Nanobody side chains against a MarR family regulator

A helix-borne glutamate, within reach of two nanobody arginines, is the most distinctive residue of this site on a MarR family transcriptional regulator from Actinomycetota. All structures and outcomes here are predictions from a model, and none has been checked in the lab.

Target sequence: MPSPSQGGHPGAGTPATTTTSDEPVRWLTPEEDRAWRSWIAASARVFGNIERDLRRSSGLTFDDYEVLVRLSETPGRRMRLSRLASEVHQSPSRLSQRLDRLTARGMVDRVRCEEDRRGFWAELTPLGLAALEEAAPDHVRSVRAHLIDHLDPGEIDSLARILGRLALEIPKDT

Starting nanobody (VHH): QVQLVESGGGLVQAEGSLRLSCLVSGDTSNVYLMGWYRQAPGKQREFVARIFDDGGTNYADSVRGRFTISKDNSKKTLYLQMGSLQPEDTAVYYCRLLAKEEYWGQGTQVTVSS

Predicted structure:
Amino acid sequence: MPSPSQGGHPGAGTPATTTTSDEPVRWLTPEEDRAWRSWIAASARVFGNIERDLRRSSGLTFDDYEVLVRLSETPGRRMRLSRLASEVHQSPSRLSQRLDRLTARGMVDRVRCEEDRRGFWAELTPLGLAALEEAAPDHVRSVRAHLIDHLDPGEIDSLARILGRLALEIPKDT
Amino acid sequence: QVQLVESGGGLVQAEGSLRLSCLVSGDTSNVYLMGWYRQAPGKQREFVARIFDDGGTNYADSVRGRFTISKDNSKKTLYLQMGSLQPEDTAVYYCRLLAKEEYWGQGTQVTVSS
Repeated sequence: MPSPSQGGHPGAGTPATTTTSDEPVRWLTPEEDRAWRSWIAASARVFGNIERDLRRSSGLTFDDYEVLVRLSETPGRRMRLSRLASEVHQSPSRLSQRLDRLTARGMVDRVRCEEDRRGFWAELTPLGLAALEEAAPDHVRSVRAHLIDHLDPGEIDSLARILGRLALEIPKDT
Repeated sequence: QVQLVESGGGLVQAEGSLRLSCLVSGDTSNVYLMGWYRQAPGKQREFVARIFDDGGTNYADSVRGRFTISKDNSKKTLYLQMGSLQPEDTAVYYCRLLAKEEYWGQGTQVTVSS
């Protein structure tokens, strides 16, 4: 597959008539290419290291931890399944499978909604809260060690602004 | 309804070894972790080692490589094998079980003489 970031132009490997428009490919500039490749390399390393640390220190995957966190931050420590899927950026089917595992571990319960008989709440159990509280200090240390402590305050602000904008502007593919 | 009883503490010379045991009785469904903690005189209780429901283990840096946590489900017993003991390992050692509720044992004294 040709790279989207070639400085020169690839040969005629892409027929113009197969695009959704007649406009030519706008290849990445050298600066855009550096940003793109840096994003790929850094994100893979940062998340890989954080996930490994979390599994080692707590026996939880990153996705498990995120479910527990989101529930703990909600009043009543419960959330509608549809909202939870959105909050943790998982499809409904992927979230359902994760909840099955967390329920088997005693960390989350599914509770039927009284007002909506087809709806369910995911509810954090006392054990789920305790597991989260046990894991959180080392997880925060890991996030600092692999990302935050490598950035100065201006870079942290820029990161939050840029990624926050992208998260809002790019539609979820669900 | 869960009870934890530690044993195996005592006086040992530096560089010596001890094995602590924690016998678990009662209902042990949905256990997330079991572990060992210790408290030296005048200090806060600190984490030593833990074992998770999937069998994974985690150790405090001060004991990594010297201590080994294990469990025998058939005997309902948690172990801490302590090697290369130093005077700073002197403490009361507590067994902990975290399930729907948190349970602690009464503790067992370990004293390491120089």

Numbering runs sequentially along each chain rather than following an antibody scheme. The glutamate is target E134, which shares a helical face with L127, A130, A131 and D138. The site also takes in R105, M107 and a stretch where a helix ends at S58 and turns into a loop at G59. Each round makes one replacement in the parent sequence, meaning the best design so far.

Round 1. D53A, in CDR2, gives a poorer predicted binder. The nanobody's aspartate forms a salt bridge with target R105, whereas alanine, uncharged and shorter, makes no lasting contact. Binder R50 also loses its salt bridge with target D138, so the cost may not be purely local. D53 stays.

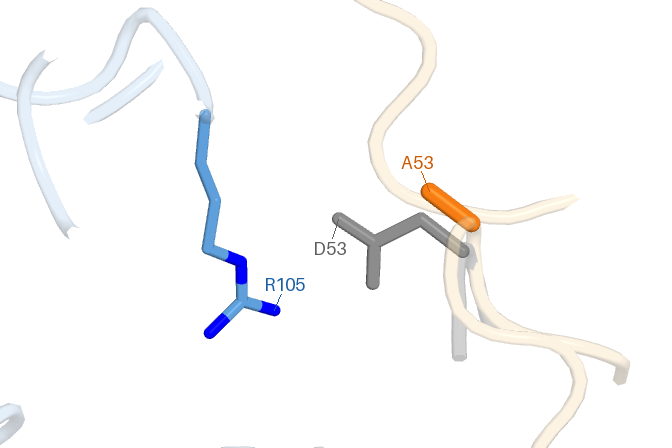
D53A near target R105, with the old side chain in gray, the new one in orange and target residues in blue. Each close-up shows one of several predicted models, with close polar atoms joined by dashes; the text goes by what most predictions agree on, which may be fewer bonds.

Round 2. Y32N, in CDR1, is a much poorer predicted binder. The tyrosine hydrogen bonds to the backbone of target S58 and rests against M107, L127 and A131, tying together separate parts of the site. With asparagine, the model cannot place the nanobody reliably. Asparagine can hydrogen bond too, but probably lacks the reach and the broad nonpolar face. Y32 is kept.

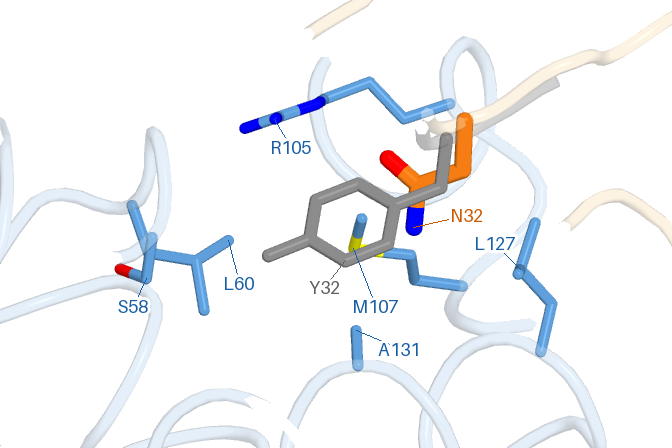
Y32N laid onto the parent's pose, with target S58, M107, L127 and A131.

Round 3. R96Y, in CDR3, also makes a far poorer predicted binder. Binder R96 forms a salt bridge with target E134, and the variant has no dependable binding orientation. Tyrosine could donate a hydrogen bond to a carboxylate, but it has neither the positive charge nor the flexibility of arginine, which likely explains the drop. The parent sequence is unchanged.

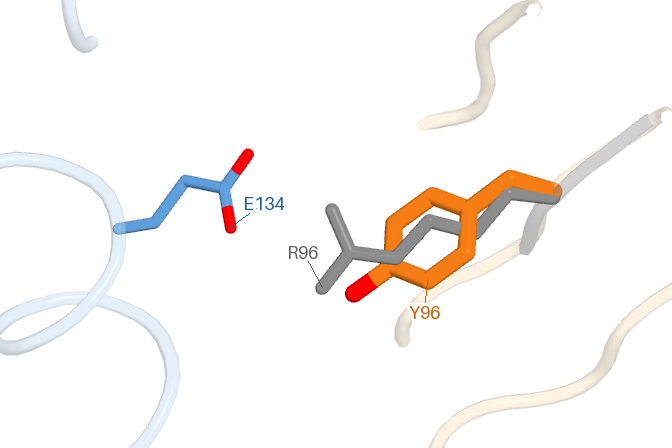
R96Y laid onto the parent's pose, beside target E134.

Round 4. With Y32I, the nanobody is a much poorer predicted binder. Isoleucine might seem suited to the nonpolar target residues M107, L127 and A131 that the tyrosine touches. However, it is shorter and has no side-chain group to bond with the S58 backbone, and no convincing complex emerges. Hydrophobicity alone appears insufficient, and the tyrosine remains.

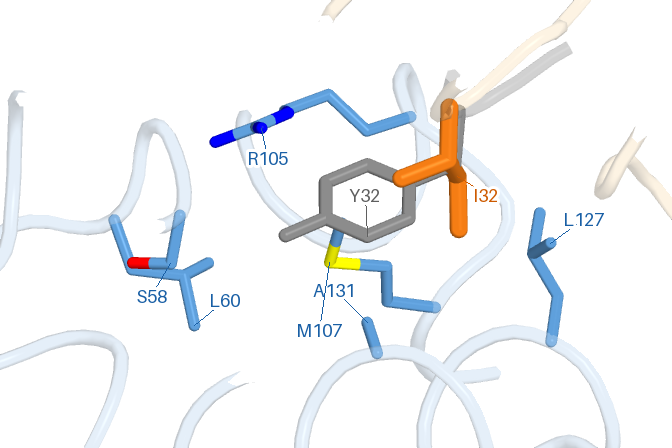
Y32I among target S58, M107, L127 and A131.

Round 5. F52L, in CDR2, produces a better predicted binder. Phenylalanine lies across target S57, S58 and G59, where the helix ends, while leucine touches only S58. Losing contacts does not explain a gain, but a smaller, still nonpolar side chain may let CDR2 sit more comfortably. Consistent with that, binder R50 in this design hydrogen bonds to the target's S57 backbone. F52L joins the parent sequence.

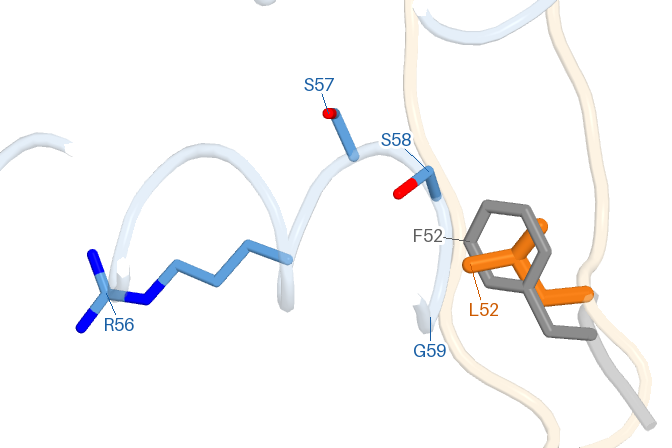
F52L beside target R56, S57, S58 and G59.

Round 6. R50L, also in CDR2, leaves a far poorer predicted binder. Besides its bond to the S57 backbone, the arginine lies against target E134 and forms salt bridges with both E134 and D138. Leucine offers nonpolar bulk but none of this polar chemistry, a plausible reason why the model no longer settles on a binding mode. R50 stays.

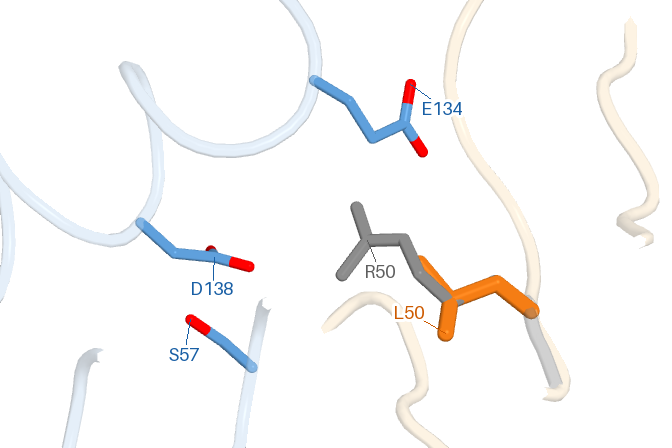
R50L laid onto the parent's pose, with target S57, E134 and D138.

Round 7. L98M, in CDR3, is a much poorer predicted binder. Leucine rests on target L127 and A130, and methionine keeps both contacts while also reaching A131. Elsewhere, though, binder Y32 loses touch with L127 and binder L33 with E134. The longer side chain may crowd the surface that Y32 uses and push CDR1 out of position, so an extra local contact can be a bad trade. Leucine is retained.

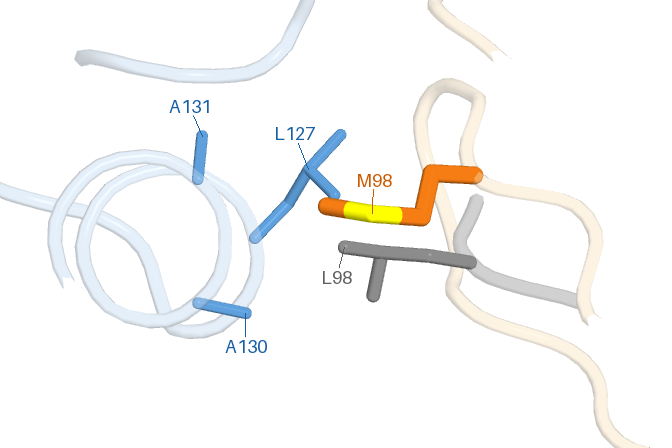
L98M against target L127, A130 and A131.

Round 8. L52N yields a far poorer predicted binder. The binder's leucine sits against target S58, and with asparagine the placement of the nanobody becomes uncertain. The two side chains are close in size, which points to polarity as the problem: an amide is costly to take out of water unless it finds hydrogen-bond partners. L52 is kept.

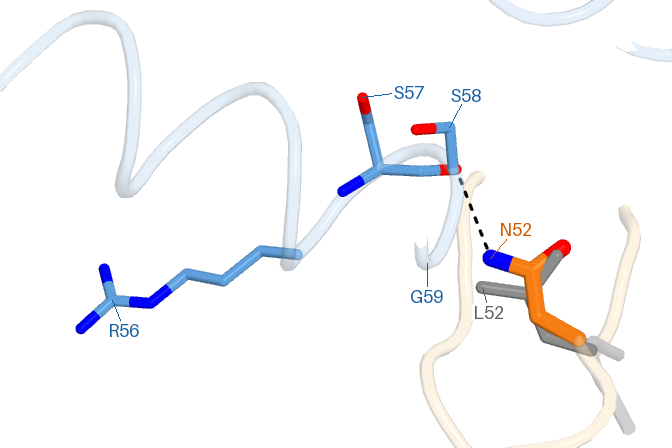
L52N near target R56, S57, S58 and G59.

Round 9. L52S likewise gives a much poorer predicted binder. Serine is small and polar, and no reliable complex takes the place of the one in which leucine touches target S58. Since phenylalanine and leucine both support a modelled interface while asparagine and serine do not, this spot seems to need nonpolar bulk, even though it faces a serine. The parent sequence keeps leucine.

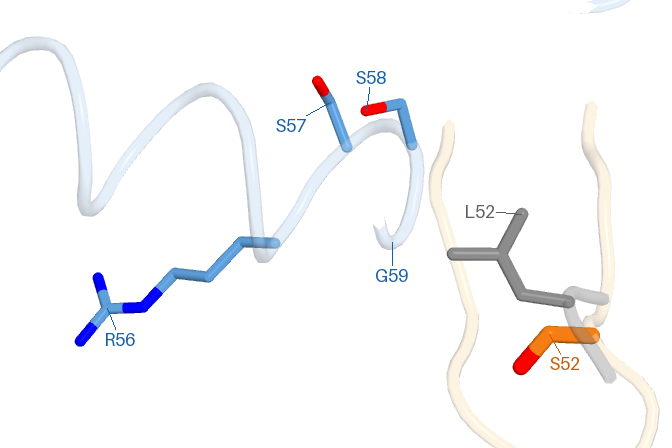
L52S laid onto the parent's pose, with target R56, S57, S58 and G59.

Round 10. Y32I, now on the parent sequence carrying L52, is again a far poorer predicted binder. The tyrosine still links the target's S58 backbone to M107, L127 and A131, and isoleucine again leaves the orientation unresolved. The change in CDR2 apparently does not make up for losing that link, so Y32 stays.

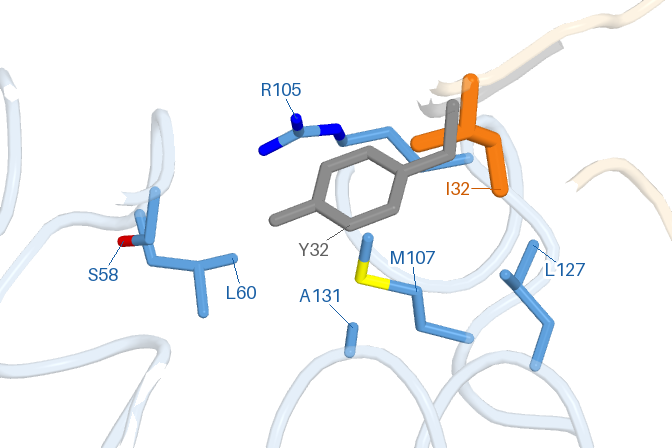
Y32I laid onto the parent's pose, with target S58, M107, L127 and A131.

Round 11. Y32L results in a much poorer predicted binder. Leucine branches farther from the backbone than isoleucine, yet the model finds no trustworthy fit for it either. That argues against branching as the main obstacle. More likely, neither can reproduce the tyrosine's flat contact with target M107, L127 and A131 together with its bond to S58. The replacement is dropped.

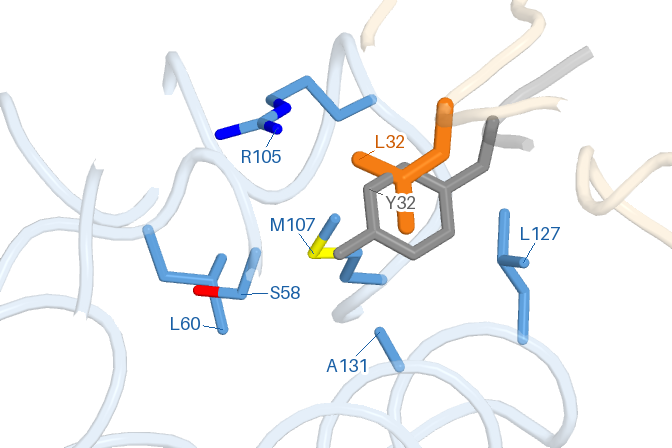
Y32L among target S58, M107, L127 and A131.

Round 12. R50S makes the nanobody a far poorer predicted binder. Serine is polar, but it is neutral and probably too short to span the target's S57 backbone, E134 and D138 as arginine does. The complex is no longer well defined, suggesting that a hydroxyl is no better a stand-in than leucine's hydrocarbon. R50 is retained.

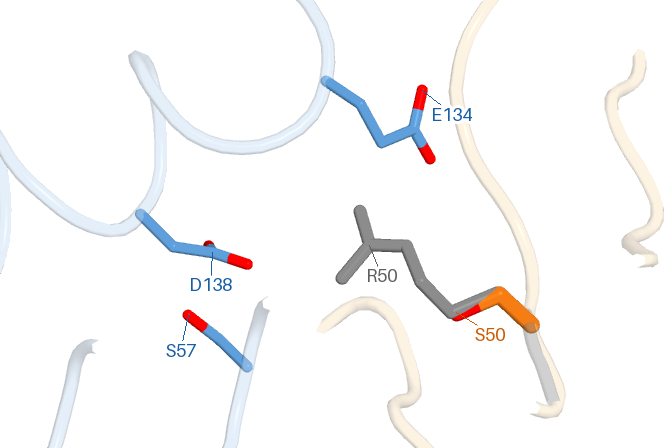
R50S laid onto the parent's pose, with target S57, E134 and D138.

Round 13. Y32V is a much poorer predicted binder. Valine is smaller than leucine or isoleucine, so it should cover even less of target M107, L127 and A131, and its side chain cannot bond to S58. No credible arrangement of the two proteins is found, and tyrosine stays.

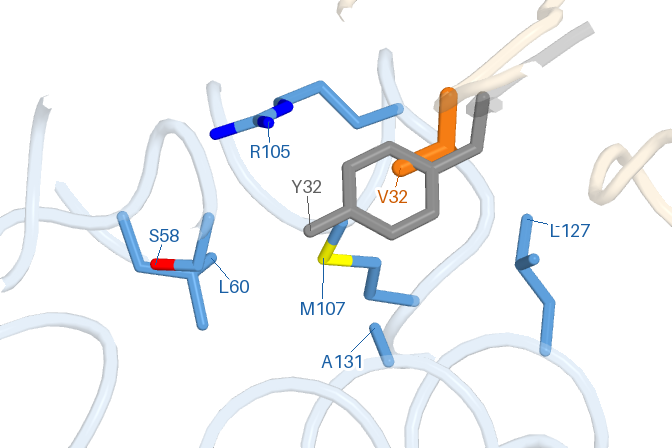
Y32V among target S58, M107, L127 and A131.

Round 14. R50G gives a far poorer predicted binder. Glycine removes the side chain that engages target S57, E134 and D138, and may loosen the nanobody's own backbone as well. The model again cannot position the binder with confidence. Leucine, serine and glycine all lack a long, positively charged arm, which is the simplest explanation for their shared outcome. Arginine remains.

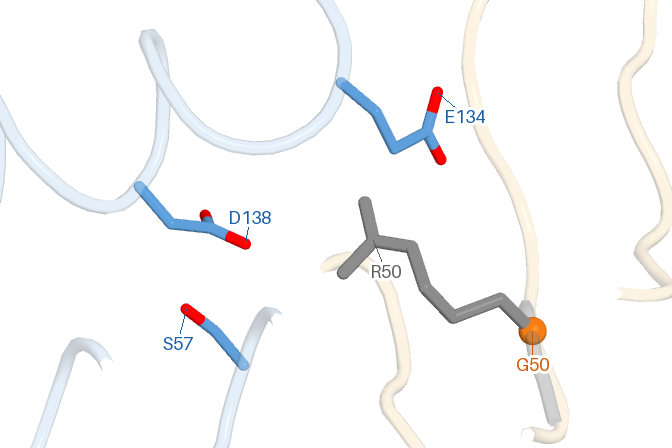
R50G laid onto the parent's pose, with target S57, E134 and D138.

Round 15. With N58F, in CDR2, the design is a better predicted binder. The binder's asparagine touches only target S57, while phenylalanine keeps that contact and extends to R56 and D138. The ring probably helps by covering more surface, as even charged residues have carbon atoms to lean on. Binder R50 gives up its salt bridge with D138, so that pairing is dispensable in this setting. N58F is carried into the parent sequence.

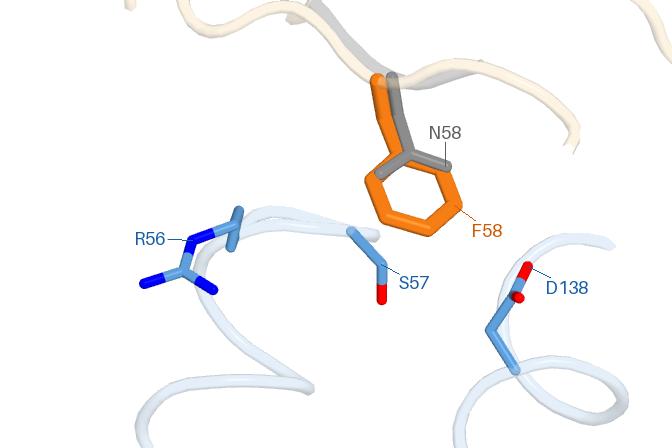
N58F against target R56, S57 and D138.

Round 16. Y32V, this time with both L52 and F58 present, is still a much poorer predicted binder. Without the tyrosine's bond to target S58 and its contacts with M107, L127 and A131, the binding orientation is again in doubt. The added contact in CDR2 does not seem to compensate, and Y32 is kept.

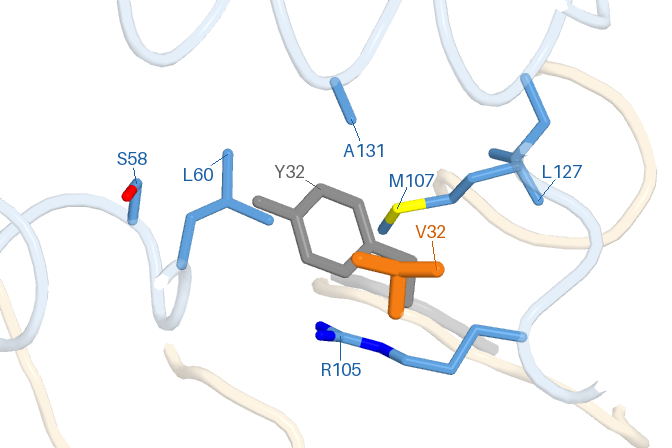
Y32V shown with target S58, M107, L127 and A131.

Round 17. V31P, in CDR1, is about as good a predicted binder as the parent sequence. Neither valine nor proline makes a persistent contact with the target. Proline restricts the backbone, but the loop appears to tolerate that, even next to Y32. With no clear gain, valine stays.

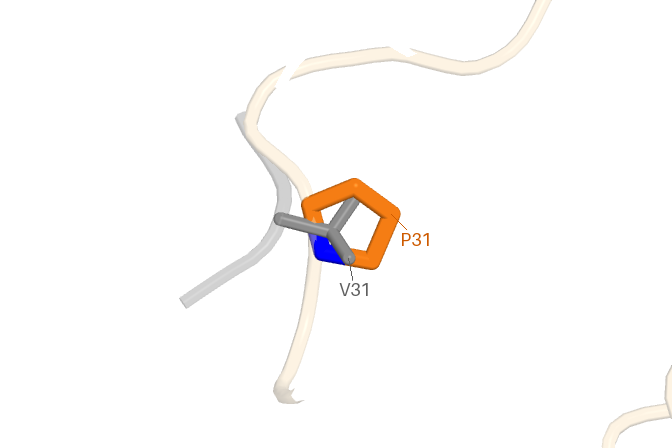
V31P, with no target residue close enough to be drawn.

Round 18. A99R, in CDR3, is a poorer predicted binder. Alanine only grazes target L127, and arginine does no more, so the contacts do not explain the decline. A large charged group with no acidic partner may be awkward beside this nonpolar surface. A99 remains.

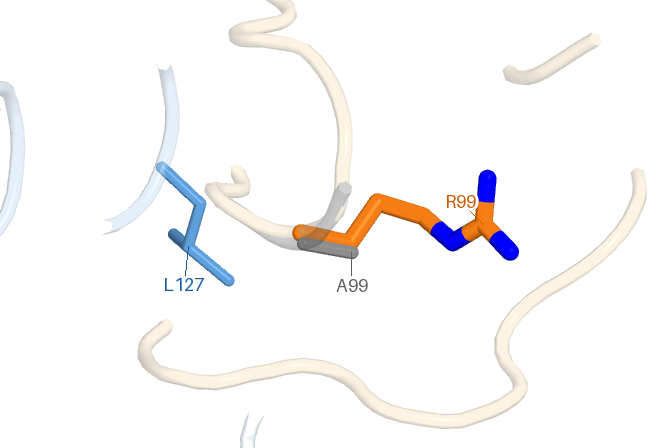
A99R near target L127.

The best design overall is the one from round 15, carrying F52L and N58F. It is a far better predicted binder than the starting nanobody, although confidence in its modelled interface is only moderate.

Final sequence: QVQLVESGGGLVQAEGSLRLSCLVSGDTSNVYLMGWYRQAPGKQREFVARILDDGGTFYADSVRGRFTISKDNSKKTLYLQMGSLQPEDTAVYYCRLLAKEEYWGQGTQVTVSS

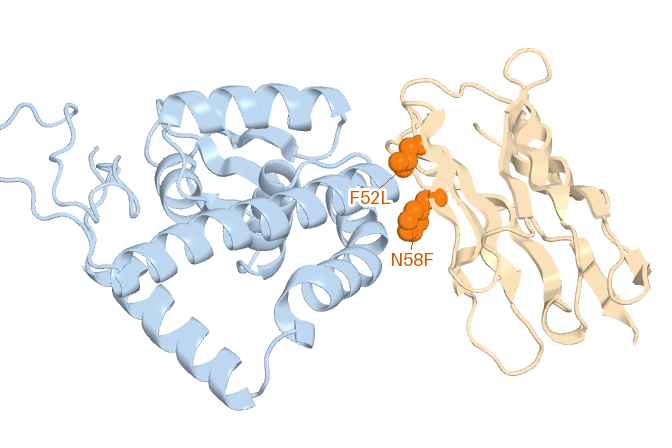
The whole final complex, with the target in pale blue, the nanobody in pale orange and the side chains changed by F52L and N58F as orange spheres.

For this target, the predictions favor arginines at binder positions 50 and 96, both paired with target E134, and an acidic residue at 53 facing target R105. Binder L33 and Y37 also contact E134, but were not varied. Position 32 favors tyrosine, which joins the target's S58 backbone to M107, L127 and A131. Every alternative tried there lacks both the ring and the hydroxyl, so their separate contributions are unknown. Nonpolar side chains of the appropriate shape complete the interface: leucine at 52 against target S58, phenylalanine at 58 over target R56, S57 and D138, and leucine at 98 on target L127 and A130.

The predictions argue against neutralizing binder positions 50, 53 or 96, shrinking Y32, placing small polar residues at 52, lengthening L98 to methionine or putting arginine at 99. They also caution against judging a replacement by how much it touches, since F52L improves the predicted binder while touching less of the target itself, and L98M worsens it while touching more.